Researcher: A tyrosine on a strand of the target, close to an acidic loop and a helix, marks the site in question. The target is a HIT domain-containing protein from Thermofilaceae, and the binder is a nanobody.

Target: MRDCVFCAIARGEEEAFIIYKDDLLIAFLDKFPVSVGHVLIAPIKHFTNIFDMPEDIIGEAFILAKRVAEAQSRGLGAQGVKILMNNNREAGQEIMHAHIHVIPYGVPRRGRLQLSRDEGEEVARILREALV

Starting nanobody: EVQLVESGGGLVQPGGSLRLSCAASGFTFGIFVMSWVRQAPGKGLEWIGVIYFGGLTKYNPSLKSLVTISRDNSKNTLYLQMNSLRAEDTATYYCARPSIKDGKILYDDMDIWGQGTTVTVSS

Here is the predicted structure of the unmutated complex.
């Protein structure tokens, strides 16, 4: 998708704080996080929302969300995690590339302010280490 | 210590079946893509397939009808089911955790190799 920012991130053409990537899925920090360690999980291929995602990719994506939540607990001390997906603009989807939010709670809040480069690099390092 | 240990190899008659197991330890198995590779005597490595952490599989097209890869993340175990075995399936079979570079799963560059288990198909 030529004008999709998440497609550009998946192709390596847009900068992101990536914590996991394979040929199906990418996980990276939200640039305007609700809390420290707010992660987005998206398919590499462009699907608009949950309705046009293949079911096997949906399954892989939600299992990755579980593992990200575990990394948020181990690496950031999260005491709770919200996992959600907004599907279509009517439900609050702003980027029309399917993605899952994994939002840690019990960590410092960020109020949707832009993530600094230094914080992004450090939080991504912590989460990558905690995924293993 | 990170380890992969294969088991289940041995002698089998043509047309027979075997299930190989690979026990993983020392890393969070459930978040890693895993693969099987084999090497026939005197030959190079042949990639068999890959399994994603949720169970989705991709196979070498030449072997797709002969093999099934599965995993049990609760037991940290990877499996290879082989059916209708022929003499040309004689090989050492390796469990591996492949390297991922620039979002590509590598077929011949592994972060972790198992030691291998030998399957011999002979009358």
């Amino acid at each position: 998708m030529r004008d999709c920012v998440f497609c550009a991130i998946a192709r390596g053409e847009e900068e992101a704080f990536i914590i996991y990537k394979d040929d199906l899925l990418i996980a990276f920090l939200d640039k305007f996080p609700v809390s420290v360690g707010h992660v987005l999980i998206a398919p590499i291929k462009h699907f608009t929302n949950i309705f046009d995602m293949p079911e096997d990719i949906i399954g892989e994506a939600f299992i990755l969300a579980k593992r990200v939540a575990e990394a948020q607990s181990r690496g950031l001390g999260a005491q709770g995690v919200k996992i959600l997906m907004n599907n279509n603009r009517e439900a609050g989807q702003e980027i029309m590339h399917a993605h899952i939010h994994v939002i840690p709670y019990g960590v410092p809040r960020r109020g949707r302010l832009q993530l600094s480069r230094d914080e992004g690099e450090e939080v991504a390092r912590i989460l990558r280490e905690a995924l293993v | 210590e990170v380890q992969l240990v294969e088991s289940g190899g041995g002698l089998v008659q043509p047309g027979g079946s075997l299930r190989l197991s690979c026990a993983a330890s020392g890393f969070t198995f459930g978040i890693f893509v895993m693969s099987w590779v084999r090497q026939a005597p005197g030959k190079g490595l042949e990639w068999i397939g890959v399994i994603y952490f949720g169970g989705l599989t991709k196979y070498n097209p030449s072997l797709k009808s002969l093999v099934t890869i599965s995993r049990d993340n609760s037991k940290n175990t990877l499996y290879l089911q082989m059916n209708s075995l022929r003499a040309e399936d004689t090989a050492t079979y390796y469990c591996a955790r492949p390297s991922i570079k620039d979002g590509k799963i590598l077929y011949d560059d592994m972060d972790i190799w198992g030691q291998g288990t030998t399957v011999t198909v002979s009358s």

Modeller: Every structure and binding effect here is a computed prediction, not a measurement. That tyrosine is Y20, with each chain numbered sequentially and no antibody scheme applied. Mutations are always in the binder, and each variant is compared with the parent sequence, the best design up to that point.

Researcher: Take K104I in CDR3. The starting design has no reliable pose, so the lysine's partners are unknown. Is this variant predicted to be the better binder?

Modeller: Yes, predicted far better, and it becomes the parent sequence. I104 rests against target K21. Plausibly this replaces repulsion between lysines with packing along K21's hydrocarbon stem.

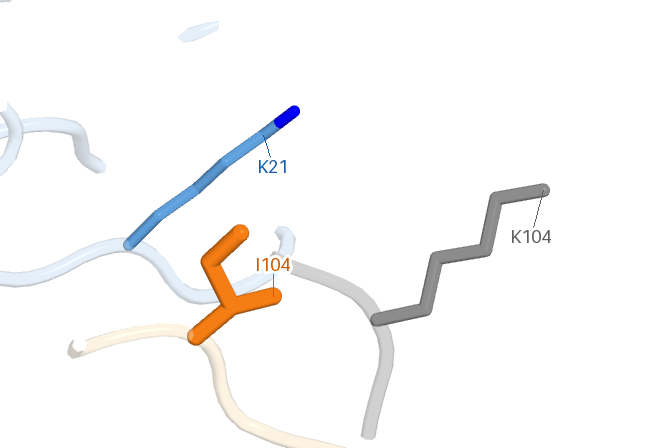
K104I beside target K21, with the old side chain gray, the new one orange and target residues blue. Here and below, any dashes link polar atoms that lie close in one sampled model; the text counts only contacts that most of the models share.

Researcher: In CDR1, I31 lies against target R67 and V132. If the binder carried I31D, would its predicted binding get stronger?

Modeller: No, it would weaken sharply, leaving no dependable pose. Aspartate might seem a natural partner for arginine, but the lost nonpolar packing probably matters more.

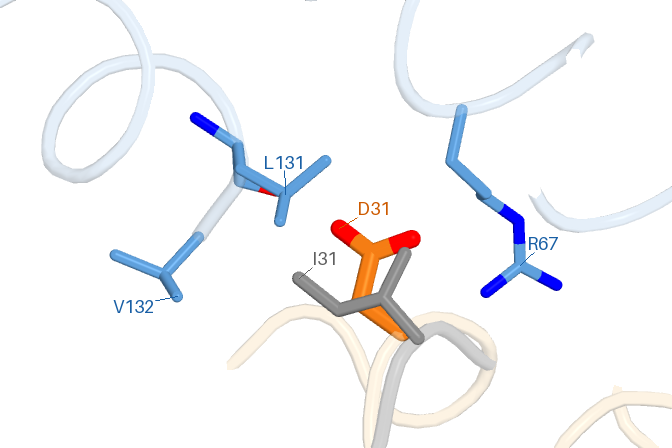
I31D with target R67, L131 and V132.

Researcher: The backbone of G54 in CDR2 hydrogen-bonds to target E60. Is G54E enhancing, neutral or detrimental for modelled affinity?

Modeller: Strongly detrimental, and the binder's placement becomes uncertain. Glutamate likely crowds the target helix while bringing negative charge up to E60.

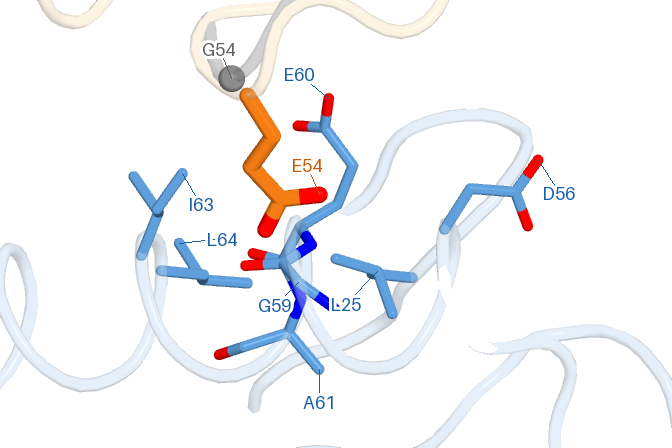
G54E with target D56, E60, I63 and L64.

Researcher: G103 in CDR3 makes a backbone-to-backbone hydrogen bond with target K21. Is G103L harmful or helpful?

Modeller: Very harmful, the prediction suggests, with no clear pose. Pairing with the target strand may require a close approach or backbone shape that suits glycine.

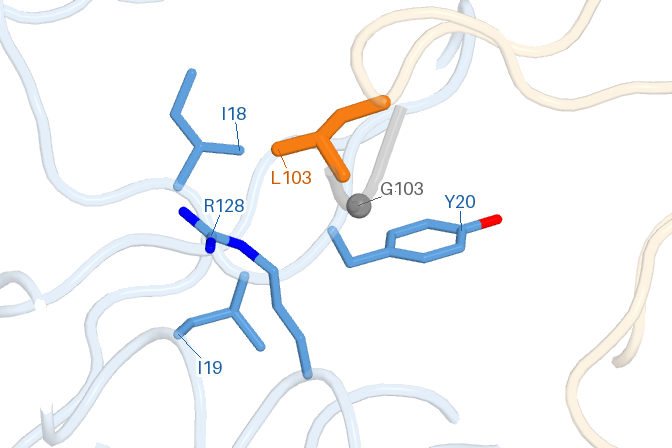
G103L with target I18, I19, Y20 and R128.

Researcher: F53 in CDR2 nestles among target Y20, I63, L64 and R67. Would F53Y tighten or loosen the grip?

Modeller: It is predicted to loosen it. Tyrosine keeps Y20, I63 and L64 but loses R67. Its hydroxyl may be awkward to accommodate in this largely nonpolar patch.

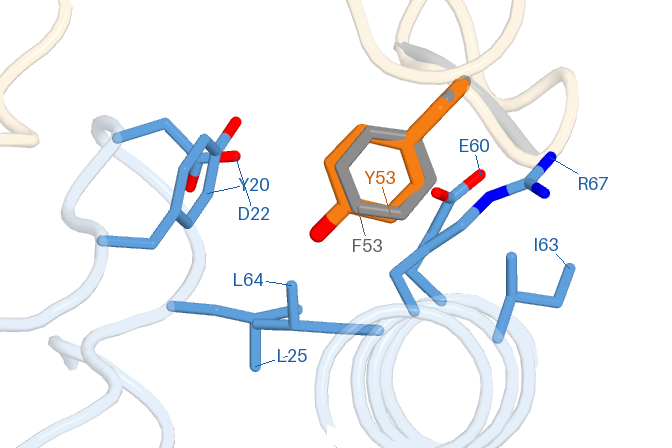
F53Y with target Y20, I63, L64 and R67.

Researcher: Binder L56 in CDR2 touches target L24, D56 and E60, and its backbone hydrogen-bonds to E60. Would swapping in L56E be an upgrade?

Modeller: No, a large predicted downgrade, without a settled pose. It presumably sacrifices packing on L24 and puts an acid among acids.

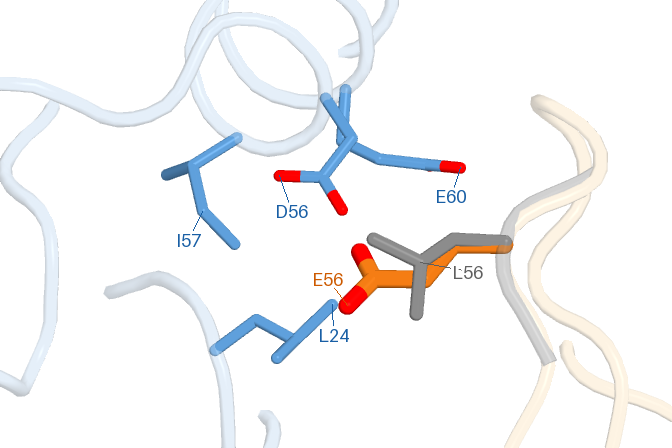
L56E with target L24, D56, I57 and E60.

Researcher: V33 in CDR1 only grazes target Y20 and D22. Is the V33Y variant predicted to bind better?

Modeller: No, far worse, and no convincing complex forms. Light contact need not mean spare room, and the ring may simply be too large.

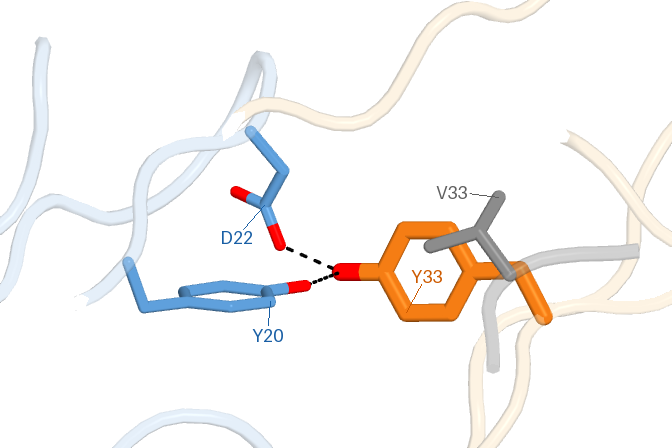
V33Y with target Y20 and D22.

Researcher: Return to G103 and its backbone bond to target K21. With G103I, would binding get stronger?

Modeller: No, it is expected to weaken greatly, again with no reliable pose. Leucine and isoleucine fare alike, which suggests that bulk is the trouble, wherever the side chain branches.

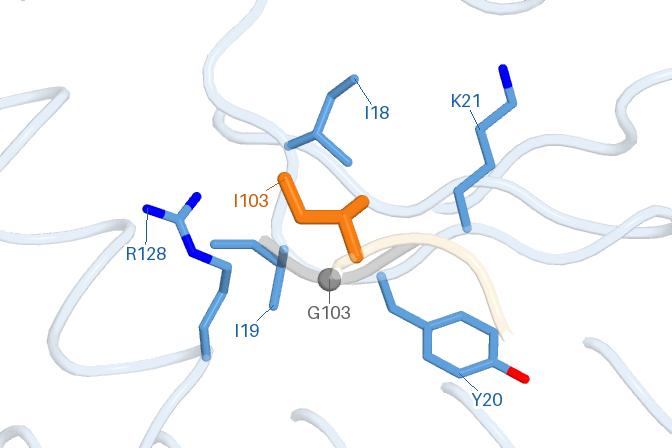
G103I with target I18, I19, Y20, K21 and R128.

Researcher: Y52 in CDR2 leans on target D22 and L24 and hydrogen-bonds to D23. How would you classify Y52I?

Modeller: Highly detrimental to computed affinity, with the pose unresolved. Isoleucine offers neither a flat ring nor a hydroxyl, a combination that seems to suit this acidic loop.

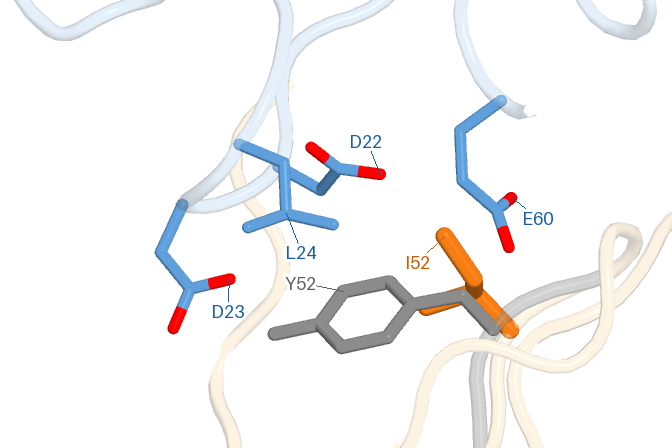
Y52I with target D22, D23, L24 and E60.

Researcher: D102 in CDR3 just brushes target I18 and R128. Does D102I help or harm?

Modeller: It harms predicted binding badly, and no trustworthy pose remains. Such faint contacts do not explain so large an effect.

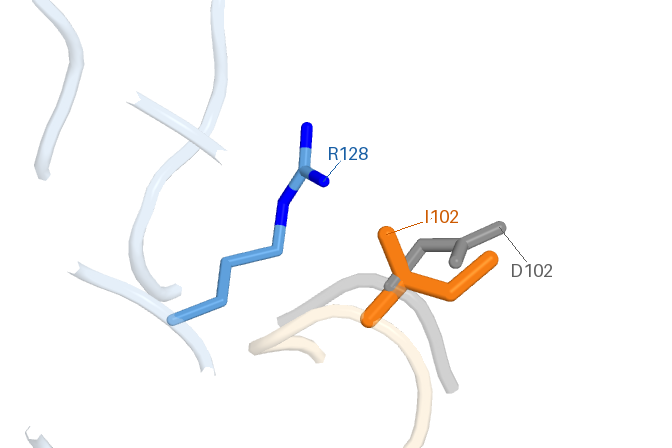
D102I with target R128.

Researcher: Binder I104 sits against target K21. Would I104D tighten or loosen the hold?

Modeller: Loosen it greatly, in the prediction, and the pose is no longer clear. Both lysine and aspartate do much worse than isoleucine here, so nonpolar character or loop shape is a likelier explanation than charge repulsion alone.

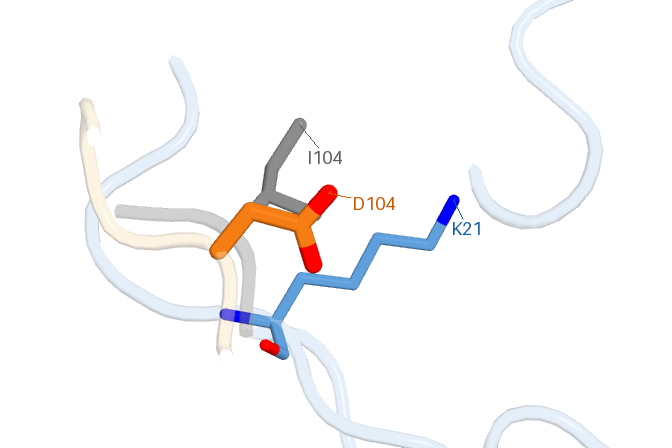
I104D with target K21.

Researcher: Suppose D102, with its faint contact to target I18 and R128, takes the mutation D102S. Is that an upgrade?

Modeller: No, more of a wash for predicted binding, so the parent sequence keeps aspartate. Serine skims the same residues. The charge looks dispensable, and given the isoleucine result, this loop position may prefer something small and polar.

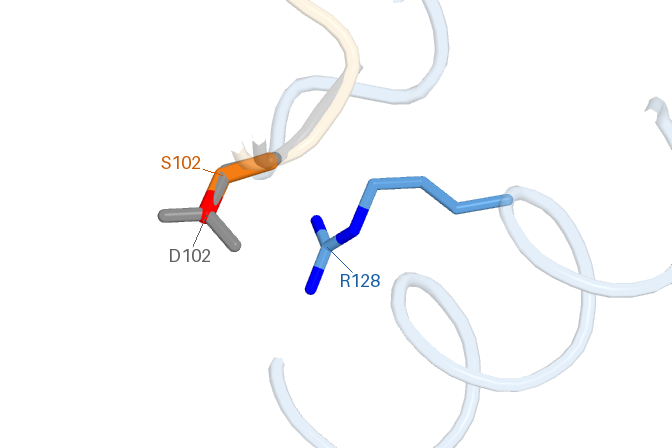
D102S with target R128.

Researcher: Back at I31, which contacts target R67 and V132, is I31F predicted to give the better binder?

Modeller: Yes, predicted better, and it joins K104I in the parent sequence. F31 lies against R67 and hydrogen-bonds to it through the binder backbone, while the V132 contact drops away. An aromatic face may be a better partner for arginine.

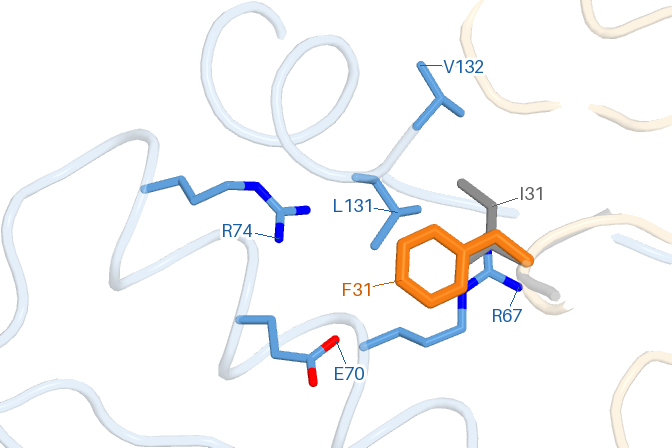
I31F with target R67, E70 and V132.

Researcher: D109 in CDR3 has no lasting contact with the target. If the binder carried D109A, would binding strengthen?

Modeller: No, modelled binding stays about the same, and the mutation is not kept. Alanine makes no consistent contact either, which probably explains the indifference.

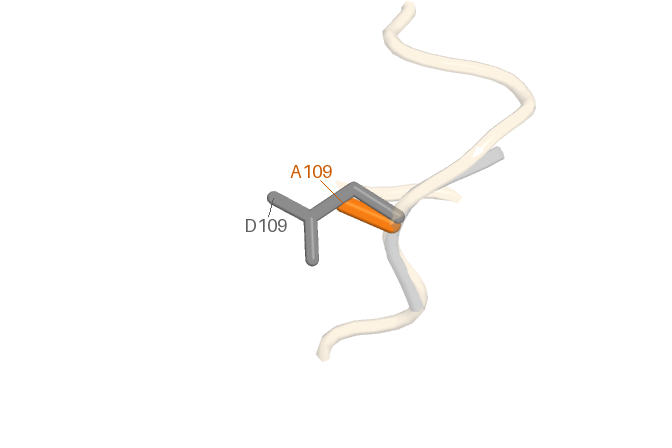
D109A, with no target residue near enough to be drawn.

Researcher: I105 in CDR3 packs against target Y20 and D22 and pairs its backbone with that of K21. Is I105V enhancing, neutral or detrimental?

Modeller: Enhancing for predicted affinity, and it enters the parent sequence. Valine keeps those contacts. Elsewhere, binder F53 gains a backbone hydrogen bond to target E60, and binder I104 stops packing against K21. The smaller side chain may let the nanobody seat itself a little differently.

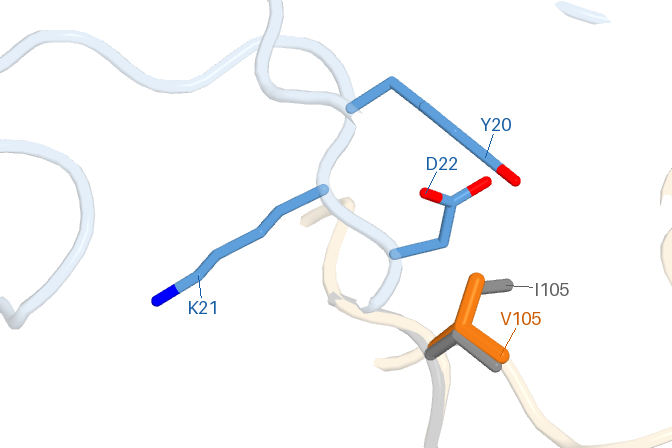
I105V with target Y20, K21 and D22.

Researcher: Binder L56 still meets target L24, D56 and E60, with its backbone bonded to E60. Is L56Y harmful or helpful?

Modeller: Neither, going by the prediction, so leucine stays. Tyrosine retains those contacts and reaches target I57, but binder Y52 and Y107 lose their hydrogen bonds to target D23. The gain and the losses may cancel.

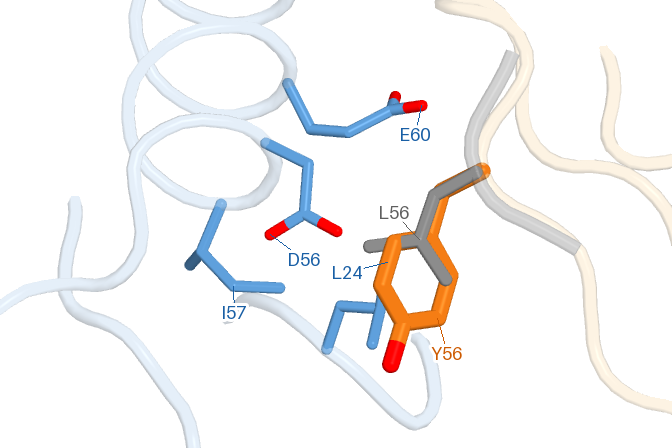
L56Y with target L24, D56, I57 and E60.

Researcher: In the current parent sequence, F31 covers target I63, K66, R67 and E70 and keeps its backbone bond to R67. Would F31E tighten or loosen the grip?

Modeller: Loosen it severely, as modelled, with no well-defined pose. As with aspartate here, nearby positive charge apparently cannot make up for lost hydrophobic surface.

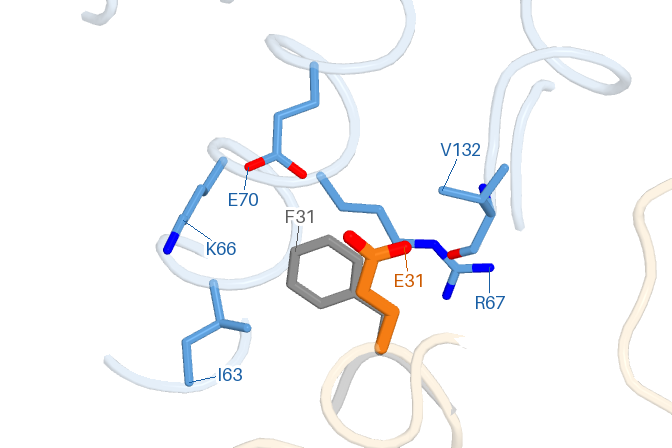
F31E with target I63, K66, R67, E70 and V132.

Researcher: I100 in CDR3 makes glancing contact with target Y20. Would I100P be an upgrade for binding?

Modeller: No, a predicted downgrade. Proline has no persistent contact with the target, and its rigid ring may distort the loop leading into the strand pairing.

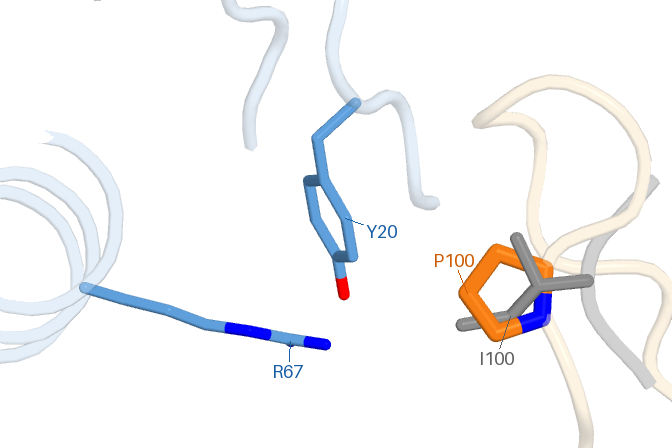
I100P with target Y20 and R67.

Researcher: Which design ranks highest overall?

Modeller: The one carrying I31F, K104I and I105V. It is predicted to bind far better than the start, and its interface is modelled with confidence.

Its sequence is: EVQLVESGGGLVQPGGSLRLSCAASGFTFGFFVMSWVRQAPGKGLEWIGVIYFGGLTKYNPSLKSLVTISRDNSKNTLYLQMNSLRAEDTATYYCARPSIKDGIVLYDDMDIWGQGTTVTVSS

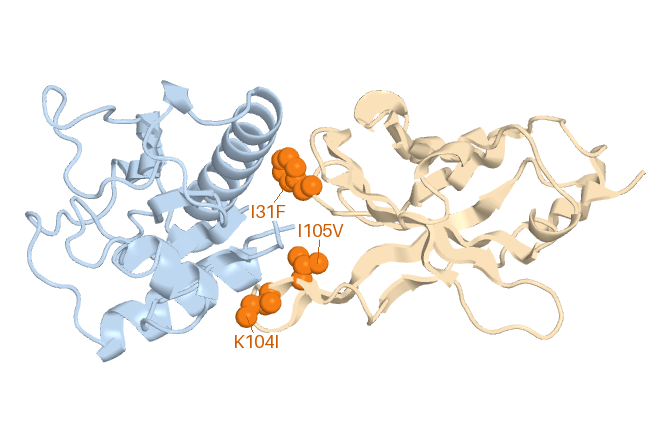
The whole final complex, with the target pale blue, the binder pale orange and the side chains from I31F, K104I and I105V as orange spheres.

Researcher: What does this target want from a binder?

Modeller: Along the target strand, the predictions favor backbone pairing with K21 through binder G103 and V105, with the valine against target Y20 and D22. They prefer isoleucine to lysine or aspartate at binder position 104, even though its direct packing is absent from the best design, and a small polar residue at 102.

On the target helix, they favor phenylalanines, with binder F31 over I63, K66, R67 and E70, and binder F53 between I63, L64 and the strand's Y20. The binder backbone from F53 through L56 hydrogen-bonds to target E60, with glycine favored at 54 and either leucine or tyrosine acceptable at 56. In the acidic loop, target D23 takes hydrogen bonds from binder Y52 and Y107 and a salt bridge from binder K58, though of these only Y52 is tested by a mutation.

In the binder, the predictions argue against acids at 31, 54, 56 and 104, even where a positive target residue is close. They also disfavor added bulk at 33 and 103, isoleucine at 52 or 102, a hydroxyl on the ring at 53, and proline at 100.